Single replacements in a nanobody against arthropod serine/threonine-protein phosphatase 5

The binder, a 126-residue nanobody, covers a helical surface of arthropod serine/threonine-protein phosphatase 5 where acidic and basic side chains lie among aliphatic residues and tyrosines. None of the designs has been made or assayed, and all structures and binding effects are predictions.

Target sequence: MSTSTTAPAPAKPAPVEVSTEVKEKAEKLKAEANEHFKNQAYDKAIDLYTAAIEINPNPIYYANRSFAYFKIESIGYALNDASKAIELDRTYTKAYYRRAAAYMSLGKFKLALRDYEAVYKVKPNDVDAKTKYTECNKIVKRLAFEKAISVDSKSVAESINFDSMSIEDEYSGPSLENDKVTLKFMLDLMETYKAQGKLHRKYAYKILMDIKALFMTQDSLIHISVEDEAKFTVRRHSRSILRSDEHIQTERTTLD

Starting nanobody: EVQLVESGGGLVQPGGSLRLSCAASGFSLNDPIPIHWVRRAPGKGEELVARIYPKVDVTYYADSVKGRFTISADISKNTAYLQMNSLRVEDTAVYYCARAGPGQPSESSIEFLAHWGQGTLVTVSS

The two are predicted to dock like this:
Amino acid sequence: MSTSTTAPAPAKPAPVEVSTEVKEKAEKLKAEANEHFKNQAYDKAIDLYTAAIEINPNPIYYANRSFAYFKIESIGYALNDASKAIELDRTYTKAYYRRAAAYMSLGKFKLALRDYEAVYKVKPNDVDAKTKYTECNKIVKRLAFEKAISVDSKSVAESINFDSMSIEDEYSGPSLENDKVTLKFMLDLMETYKAQGKLHRKYAYKILMDIKALFMTQDSLIHISVEDEAKFTVRRHSRSILRSDEHIQTERTTLD
Amino acid sequence: EVQLVESGGGLVQPGGSLRLSCAASGFSLNDPIPIHWVRRAPGKGEELVARIYPKVDVTYYADSVKGRFTISADISKNTAYLQMNSLRVEDTAVYYCARAGPGQPSESSIEFLAHWGQGTLVTVSS
């Protein structure tokens, strides 16, 4: 707020309040840290932010240190600092952005989505915030779909008689040969979609069941991670999203 | 490479004073990483006693020593000091000078201290 110094004149001062002098020292440390951050000297920036935090805890200093930790891939520390900034000021929008980025890197996409949504609602005209929200939402929806297929396929497969489903005479899209999803079928489906045709629900169900069965038996698609839904998506998408996030935000997402 | 060497410990009567020194090498006290004094009393864990950010001359003291101990630093000699006054029997401990590694969130916590001196014994006894 307006706590700037008001001392206009005397060389021999009335006692200066200690907290005001400490606040000025902390702001100088932050400014120095920001310069090191710009020069990619992140460890020095972190040390200076830490000194500022020690003498005058401030949500901006925590959020800036969070970003510096994020840059050196110390994601746990980045998350902790962003959370602390929010605890100190629950209206500090940039801190939510910082926490969301850390959550993305940790594969906690639902938590990241909530934080990106908070940013987007306050700044609906911010293209980067909208992009991050949209990309995160896609990941959350895809993971929910994959989980539903895993659960529903087991119970649905036991209860549904695929062979009893019928195809309407009006259907003009591709058909399965011998109830098998083949490369030819998939190529025909692509041509159908280019012409804005439709895939019959029966064939859509068969494709989903075959994909699920393939995933349940194939380790090569998961070789970069260990568990299906969390690790496949977290490791690839987190790294991809993190790198994309860094490239998009480097010059526009500035320190306060 | 980073070294911290304590000196100045000894035997003193209750109410007396001692001044501890911590000579640093391999880094500058002007770096924005604080120097800590930590003590370990017999049978007890480590207690942060004081720390100083010499670059900005800002200090912290544990409640148990406020008003009695003063931490200071001489950047030109790269040495930190702990002036201990009004000593009590419960101040008996090995006193260590310590410092965090770069890039650690070391505010308010001794668990990030990576570099320790060998310690100097302070005994307060009648």

Residues are numbered sequentially along each chain, without an antibody numbering scheme. In the starting model, Pro32 and Ile33 of the binder's CDR1 loop rest against target Asp47. CDR2 covers target Lys25, Leu29, Ala51 and Ile55, and its Arg51 and Lys55 form salt bridges with target Glu54 and Glu32, respectively. CDR3 reaches target Asp47, Arg65, Tyr69 and Tyr77. Each round makes one replacement in the current lead, the best design up to that point, and is judged against it.

1. The modeled complex suggests that Q104G greatly tightens binding relative to the starting design. In CDR3, Gln104 only grazes target Asp47, Thr50, Tyr69 and Tyr77, and glycine also makes little contact, but the nanobody repositions. Binder Tyr53 gains a hydrogen bond to target Glu54 and contact with Ile55, and binder Val56 settles against target Lys25. Binder Arg51 loses its salt bridge, and Phe112 leaves target Tyr77. Removing the glutamine may allow a better overall fit. Q104G is carried forward.

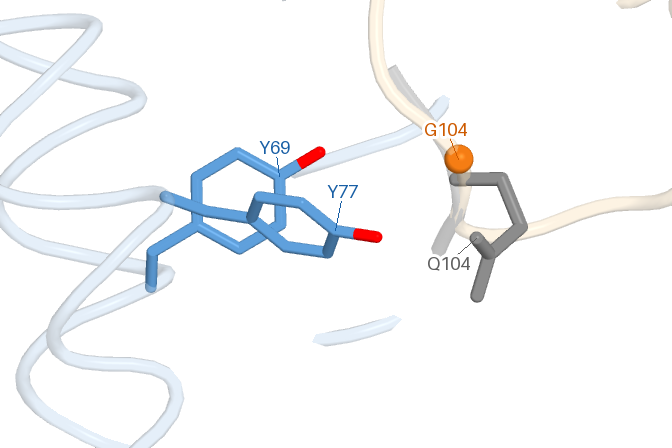
Q104G near target Tyr69 and Tyr77, with the old side chain in gray, the new residue in orange and target residues in blue. The close-ups each come from a single predicted structure, whose polar contacts are dashed; the text counts only contacts that most of the models share.

2. Under P102D, predicted affinity falls sharply. Pro102 of CDR3 lightly brushes target Asp47, whereas the aspartate variant cannot be placed on the target reliably. Repulsion between neighboring carboxylates is a plausible cause, although there are no dependable new contacts to confirm it. The current lead keeps its proline.

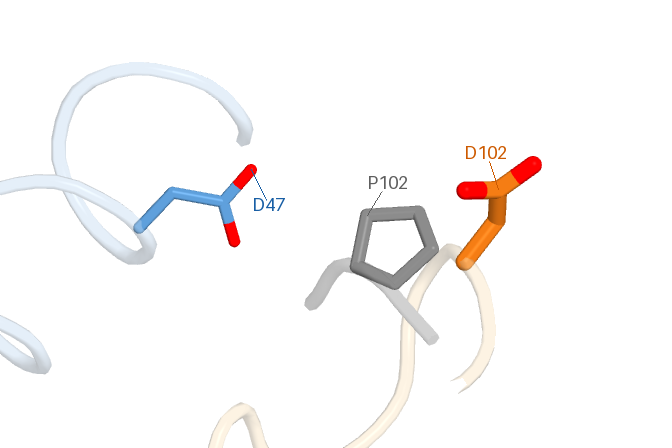
P102D overlaid on the earlier design's pose, beside target Asp47.

3. Modeling Y53W suggests much poorer binding. Tyr53 of CDR2 lies against target Ala51, Glu54 and Ile55 and hydrogen-bonds to Glu54. With tryptophan the binder moves, and this position retains only its packing against Glu54. The larger ring probably fits this part of the helix poorly and cannot stand in for the tyrosine hydroxyl. The replacement is dropped.

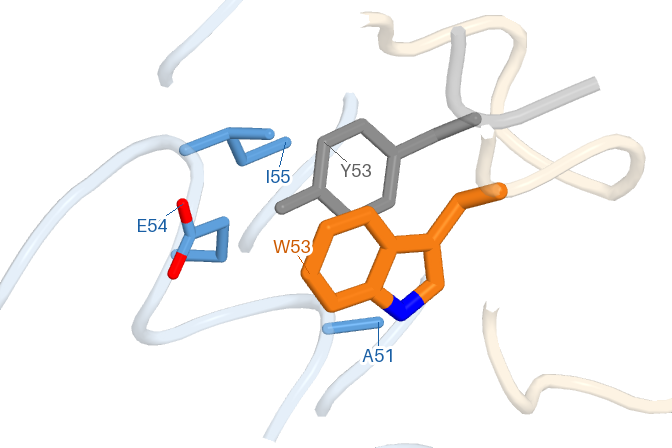
Y53W with target Ala51, Glu54 and Ile55.

4. According to the model, S106L likely diminishes binding by a wide margin. Ser106 of CDR3 sits at the fringe of target Thr50, Glu54 and Arg65, while leucine, in an altered pose, merely skims Glu54. A bulky nonpolar side chain seems ill suited to these polar surroundings, where it finds no compensating packing. Serine stays.

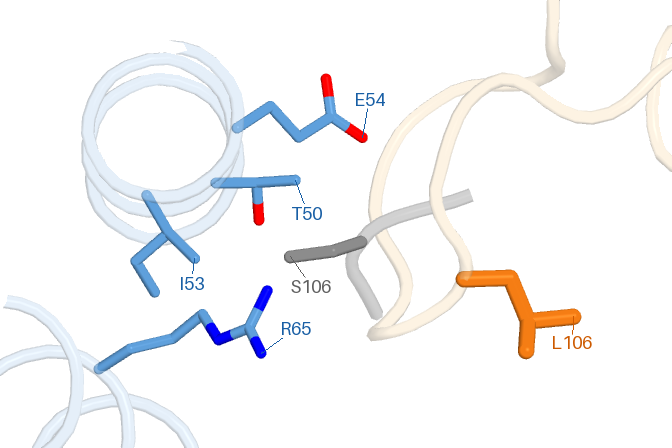
S106L with target Thr50, Ile53, Glu54 and Arg65.

5. The modeled complex indicates that Y53F loosens binding compared with the current lead. Phenylalanine still meets target Ala51 and Glu54 but loses the hydrogen bond to Glu54 and the contact with Ile55. As the nanobody shifts, the backbone hydrogen bond between binder Asp57 and target Lys25 also disappears. Because only a hydroxyl is removed, that group appears to help hold CDR2 in place. Tyr53 is retained.

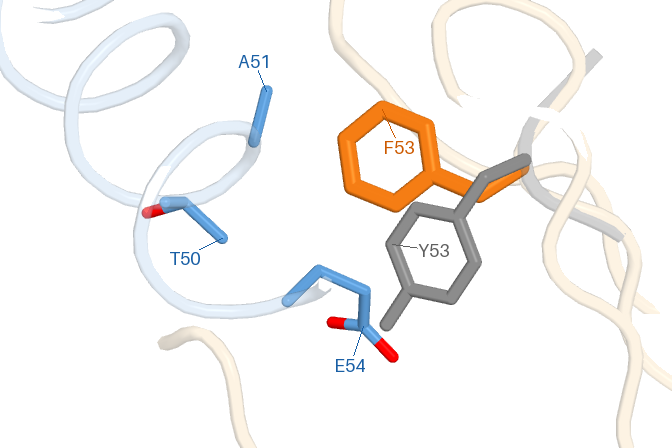
Y53F with target Thr50, Ala51 and Glu54, the old binder superimposed on the new pose.

6. With K55F, computed affinity moves steeply downward. Lys55 of CDR2 lies along target Leu29 and Leu48 and pairs its charge with Glu32. Phenylalanine keeps the leucine contacts and adds target Ala51, but cannot form the salt bridge. The complex rearranges, restoring the starting contacts of binder Arg51 and Phe112 and bringing Val56 onto target Ile55. Meanwhile, binder Tyr53 loses its bond to target Glu54 and its contact with Ile55, and binder Asp57 its bond to target Lys25. The gains apparently cannot offset these losses, and lysine stays.

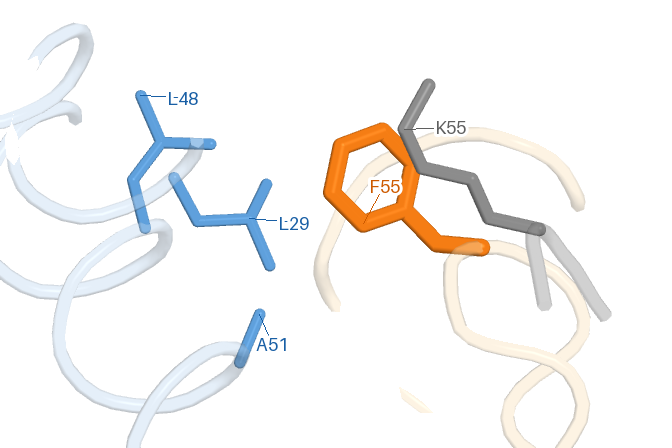
K55F with target Leu29, Leu48 and Ala51, the old binder superimposed on the new pose.

7. Evaluating G103D suggests far poorer binding. Gly103 of CDR3 makes a backbone hydrogen bond with target Asp47, and with aspartate here the model finds no trustworthy arrangement. As at position 102, a negative charge close to Asp47 may be responsible, though no modeled contact shows this directly. The current lead is unchanged.

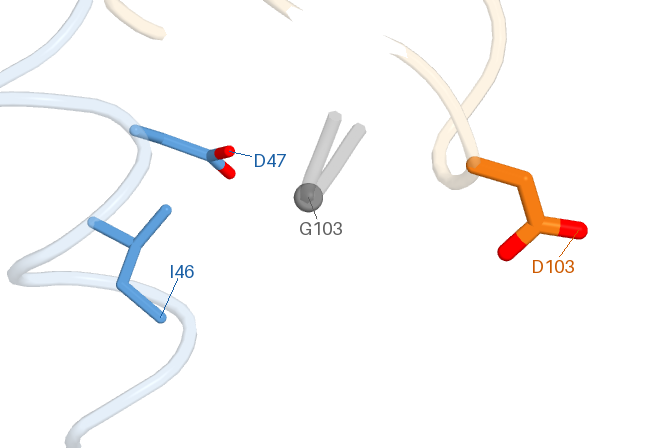
G103D overlaid on the earlier design's pose, beside target Ile46 and Asp47.

8. From what the model says, P54A likely weakens binding. Neither proline nor alanine at this CDR2 position touches the target consistently, so direct contacts do not explain the result. The pose does change, and the rigid proline may help to orient its binder neighbors, Tyr53 and Lys55. Pro54 is kept.

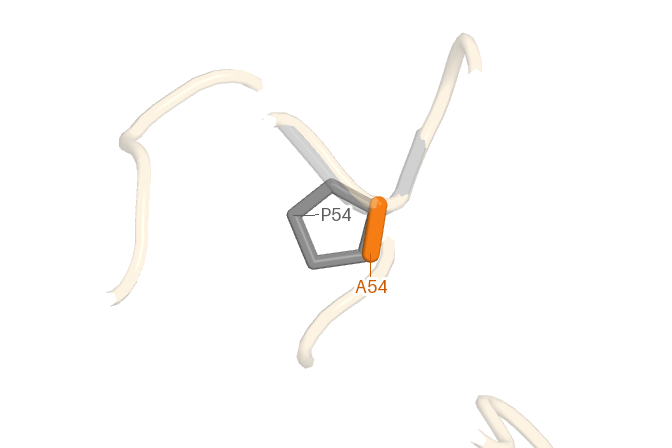
P54A, with no target residue near enough to be drawn.

9. The modeled complex suggests that E107F tightens binding over the current lead. Glu107 of CDR3, paired with target Arg65 in the starting design, by now offers only a backbone hydrogen bond to target Glu54. Phenylalanine preserves that bond and leans on target Asp47 and Thr50. Binder Pro105 also gains a backbone hydrogen bond to target Arg65, and binder Ser108 bonds to Glu54 through both backbone and side chain. The benefit could come from the ring or from removing a negative charge near acidic target residues, and this round alone cannot separate them. E107F joins Q104G in the current lead.

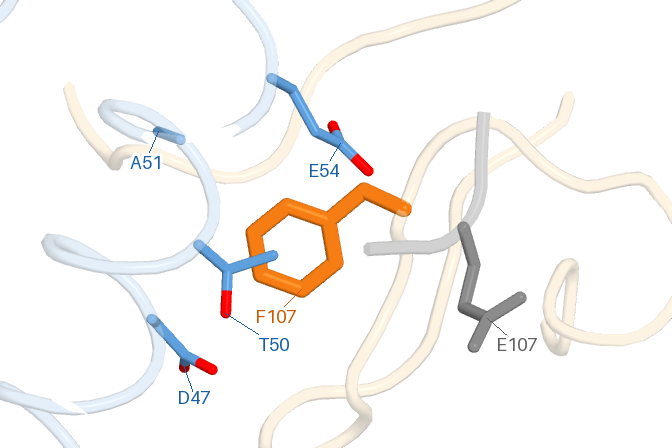
E107F with target Asp47, Thr50, Ala51 and Glu54.

10. Under P102S, predicted affinity hardly moves. Serine turns the proline's glancing contact with target Asp47 into a hydrogen bond. Such a bond may gain little over those the same groups would make with water. Tolerance of a neutral polar residue also fits the idea that charge is the difficulty with P102D. The replacement is not adopted.

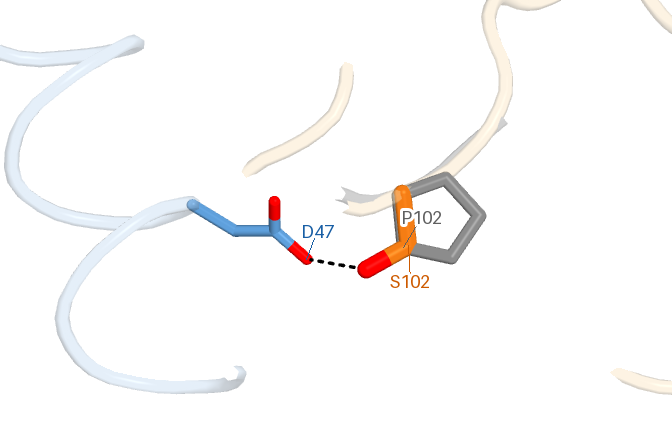
P102S beside target Asp47.

11. Modeling G103Y suggests essentially unchanged binding. In the current lead, Gly103 has backbone hydrogen bonds with target Asp47 and Tyr69, and tyrosine maintains them while reaching target Asp43. There is evidently room for a large side chain, which points to charge more than size as the problem with G103D, although that replacement is made in an earlier lead. Glycine remains.

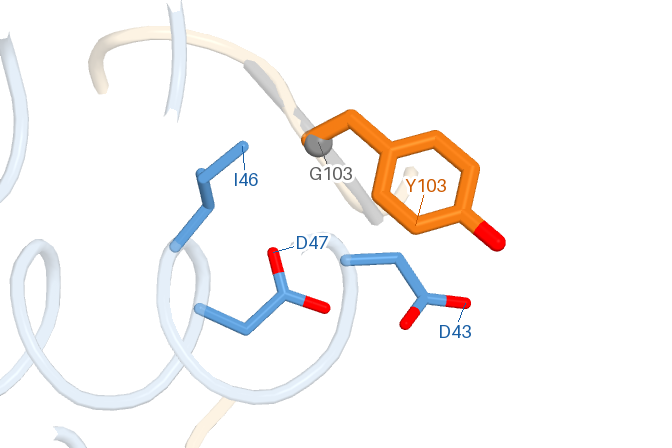
G103Y with target Asp43, Ile46 and Asp47.

12. According to the model, F107S likely has little effect on binding. Serine gives up the ring's contacts with target Asp47 and Thr50, keeps the backbone bond to Glu54 and adds a side-chain hydrogen bond to the same residue. Either the new bond balances the lost packing or the ring contributes little. The current lead keeps Phe107.

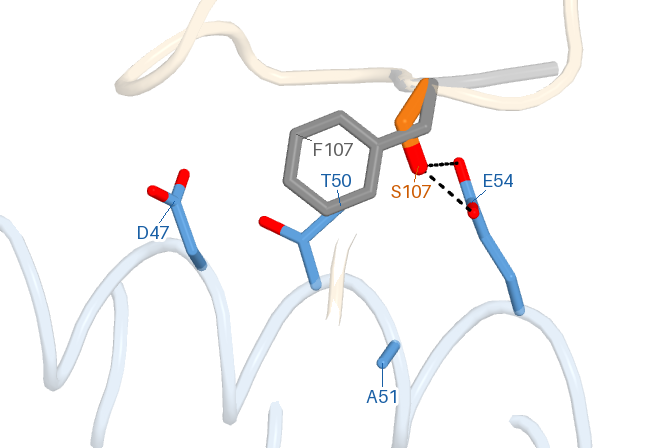
F107S with target Asp47, Thr50, Ala51 and Glu54.

13. The modeled complex indicates that G104D leaves binding about level with the current lead. The backbone hydrogen bond between Gly104 and target Tyr69 gives way to faint contacts with target Thr50, Arg65 and Tyr69. Glycine thus seems dispensable, and the gain in round 1 may owe more to losing the longer glutamine than to flexibility. G104D is not carried forward.

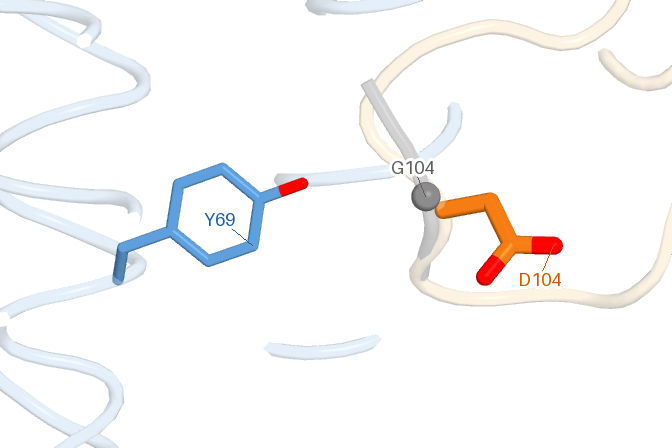
G104D beside target Tyr69, the old binder superimposed on the new pose.

14. With S108G, computed affinity holds roughly steady. This CDR3 position loses its side-chain hydrogen bond to target Glu54, while the backbone bond persists. The serine hydroxyl therefore appears to matter little, unlike that of binder Tyr53, which engages the same glutamate. Ser108 stays.

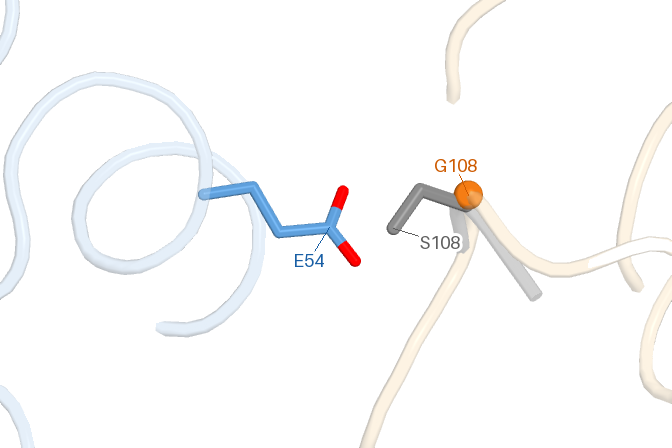
S108G beside target Glu54.

15. Evaluating F107A suggests much the same binding. Alanine retains the backbone bond to target Glu54 but has neither the ring's packing on target Asp47 and Thr50 nor a hydroxyl to compensate. Since phenylalanine, serine and alanine fare alike, the gain in round 9 most likely comes from removing glutamate from an acidic neighborhood. The current lead stands.

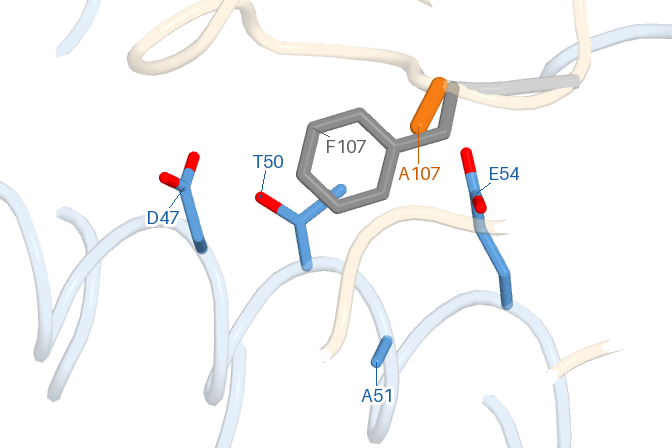
F107A with target Asp47, Thr50, Ala51 and Glu54.

16. From what the model says, P102G likely makes no appreciable difference to binding. Glycine, like proline, scarcely reaches target Asp47, and binder Phe107 picks up a contact with target Ala51 to no clear benefit. Together with P102S, this suggests that the loop does not need proline's rigidity here. The replacement is set aside.

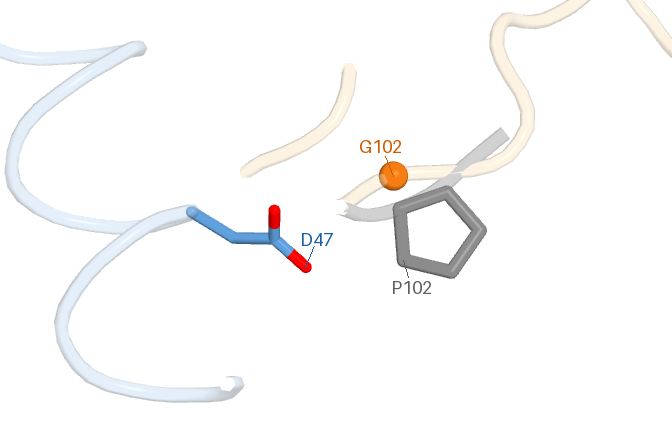
P102G beside target Asp47.

The best design overall is Q104G/E107F, which has a confidently modeled interface and is predicted to bind far better than the starting nanobody.

Final sequence: EVQLVESGGGLVQPGGSLRLSCAASGFSLNDPIPIHWVRRAPGKGEELVARIYPKVDVTYYADSVKGRFTISADISKNTAYLQMNSLRVEDTAVYYCARAGPGGPSFSSIEFLAHWGQGTLVTVSS

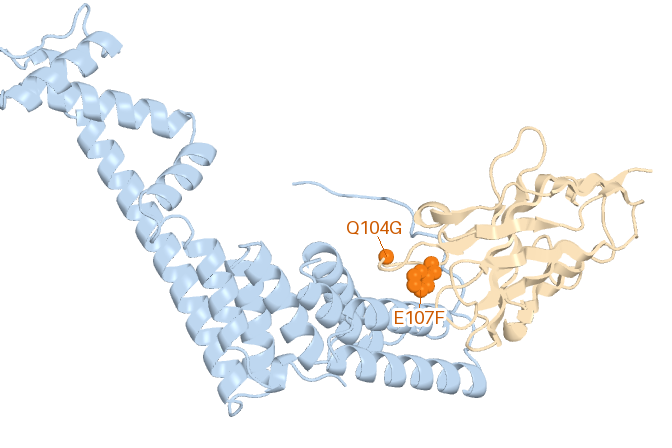
The whole final complex, with the target in pale blue, the binder in pale orange and the Q104G/E107F replacements as orange spheres.

For this target, the predictions favor a binder that uses specific side chains in CDR2 and mainly backbone hydrogen bonds in CDR3. At binder position 53 they prefer tyrosine, which covers target Ala51 and Ile55 and offers a hydroxyl to Glu54. At position 55 they prefer lysine, whose aliphatic stem lies on target Leu29 and Leu48 while its charge meets Glu32. Proline is favored between them. Around these, binder Pro32 contacts target Asp47 and Leu48, binder Val56 and Asp57 engage target Lys25, and binder Val58 and Tyr60 cover target Ile55, although no round varies these positions.

In CDR3, residues 103 to 108 hydrogen-bond to target Asp47, Glu54, Arg65 and Tyr69, and binder Pro105 rests on target Tyr77. The models favor a short residue at 104, either glycine or aspartate, a small polar one at 106, and an uncharged one, small or large, at 107. Positions 102, 103 and 108 accept the neutral replacements tried, but extra contacts at 102 and 103 bring no clear gain. The predictions argue against acidic side chains at 102, 103 and 107, near target Asp47 and Glu54, against nonpolar bulk at 106, and against trading the polar interactions of binder Tyr53 or Lys55 for more hydrophobic surface.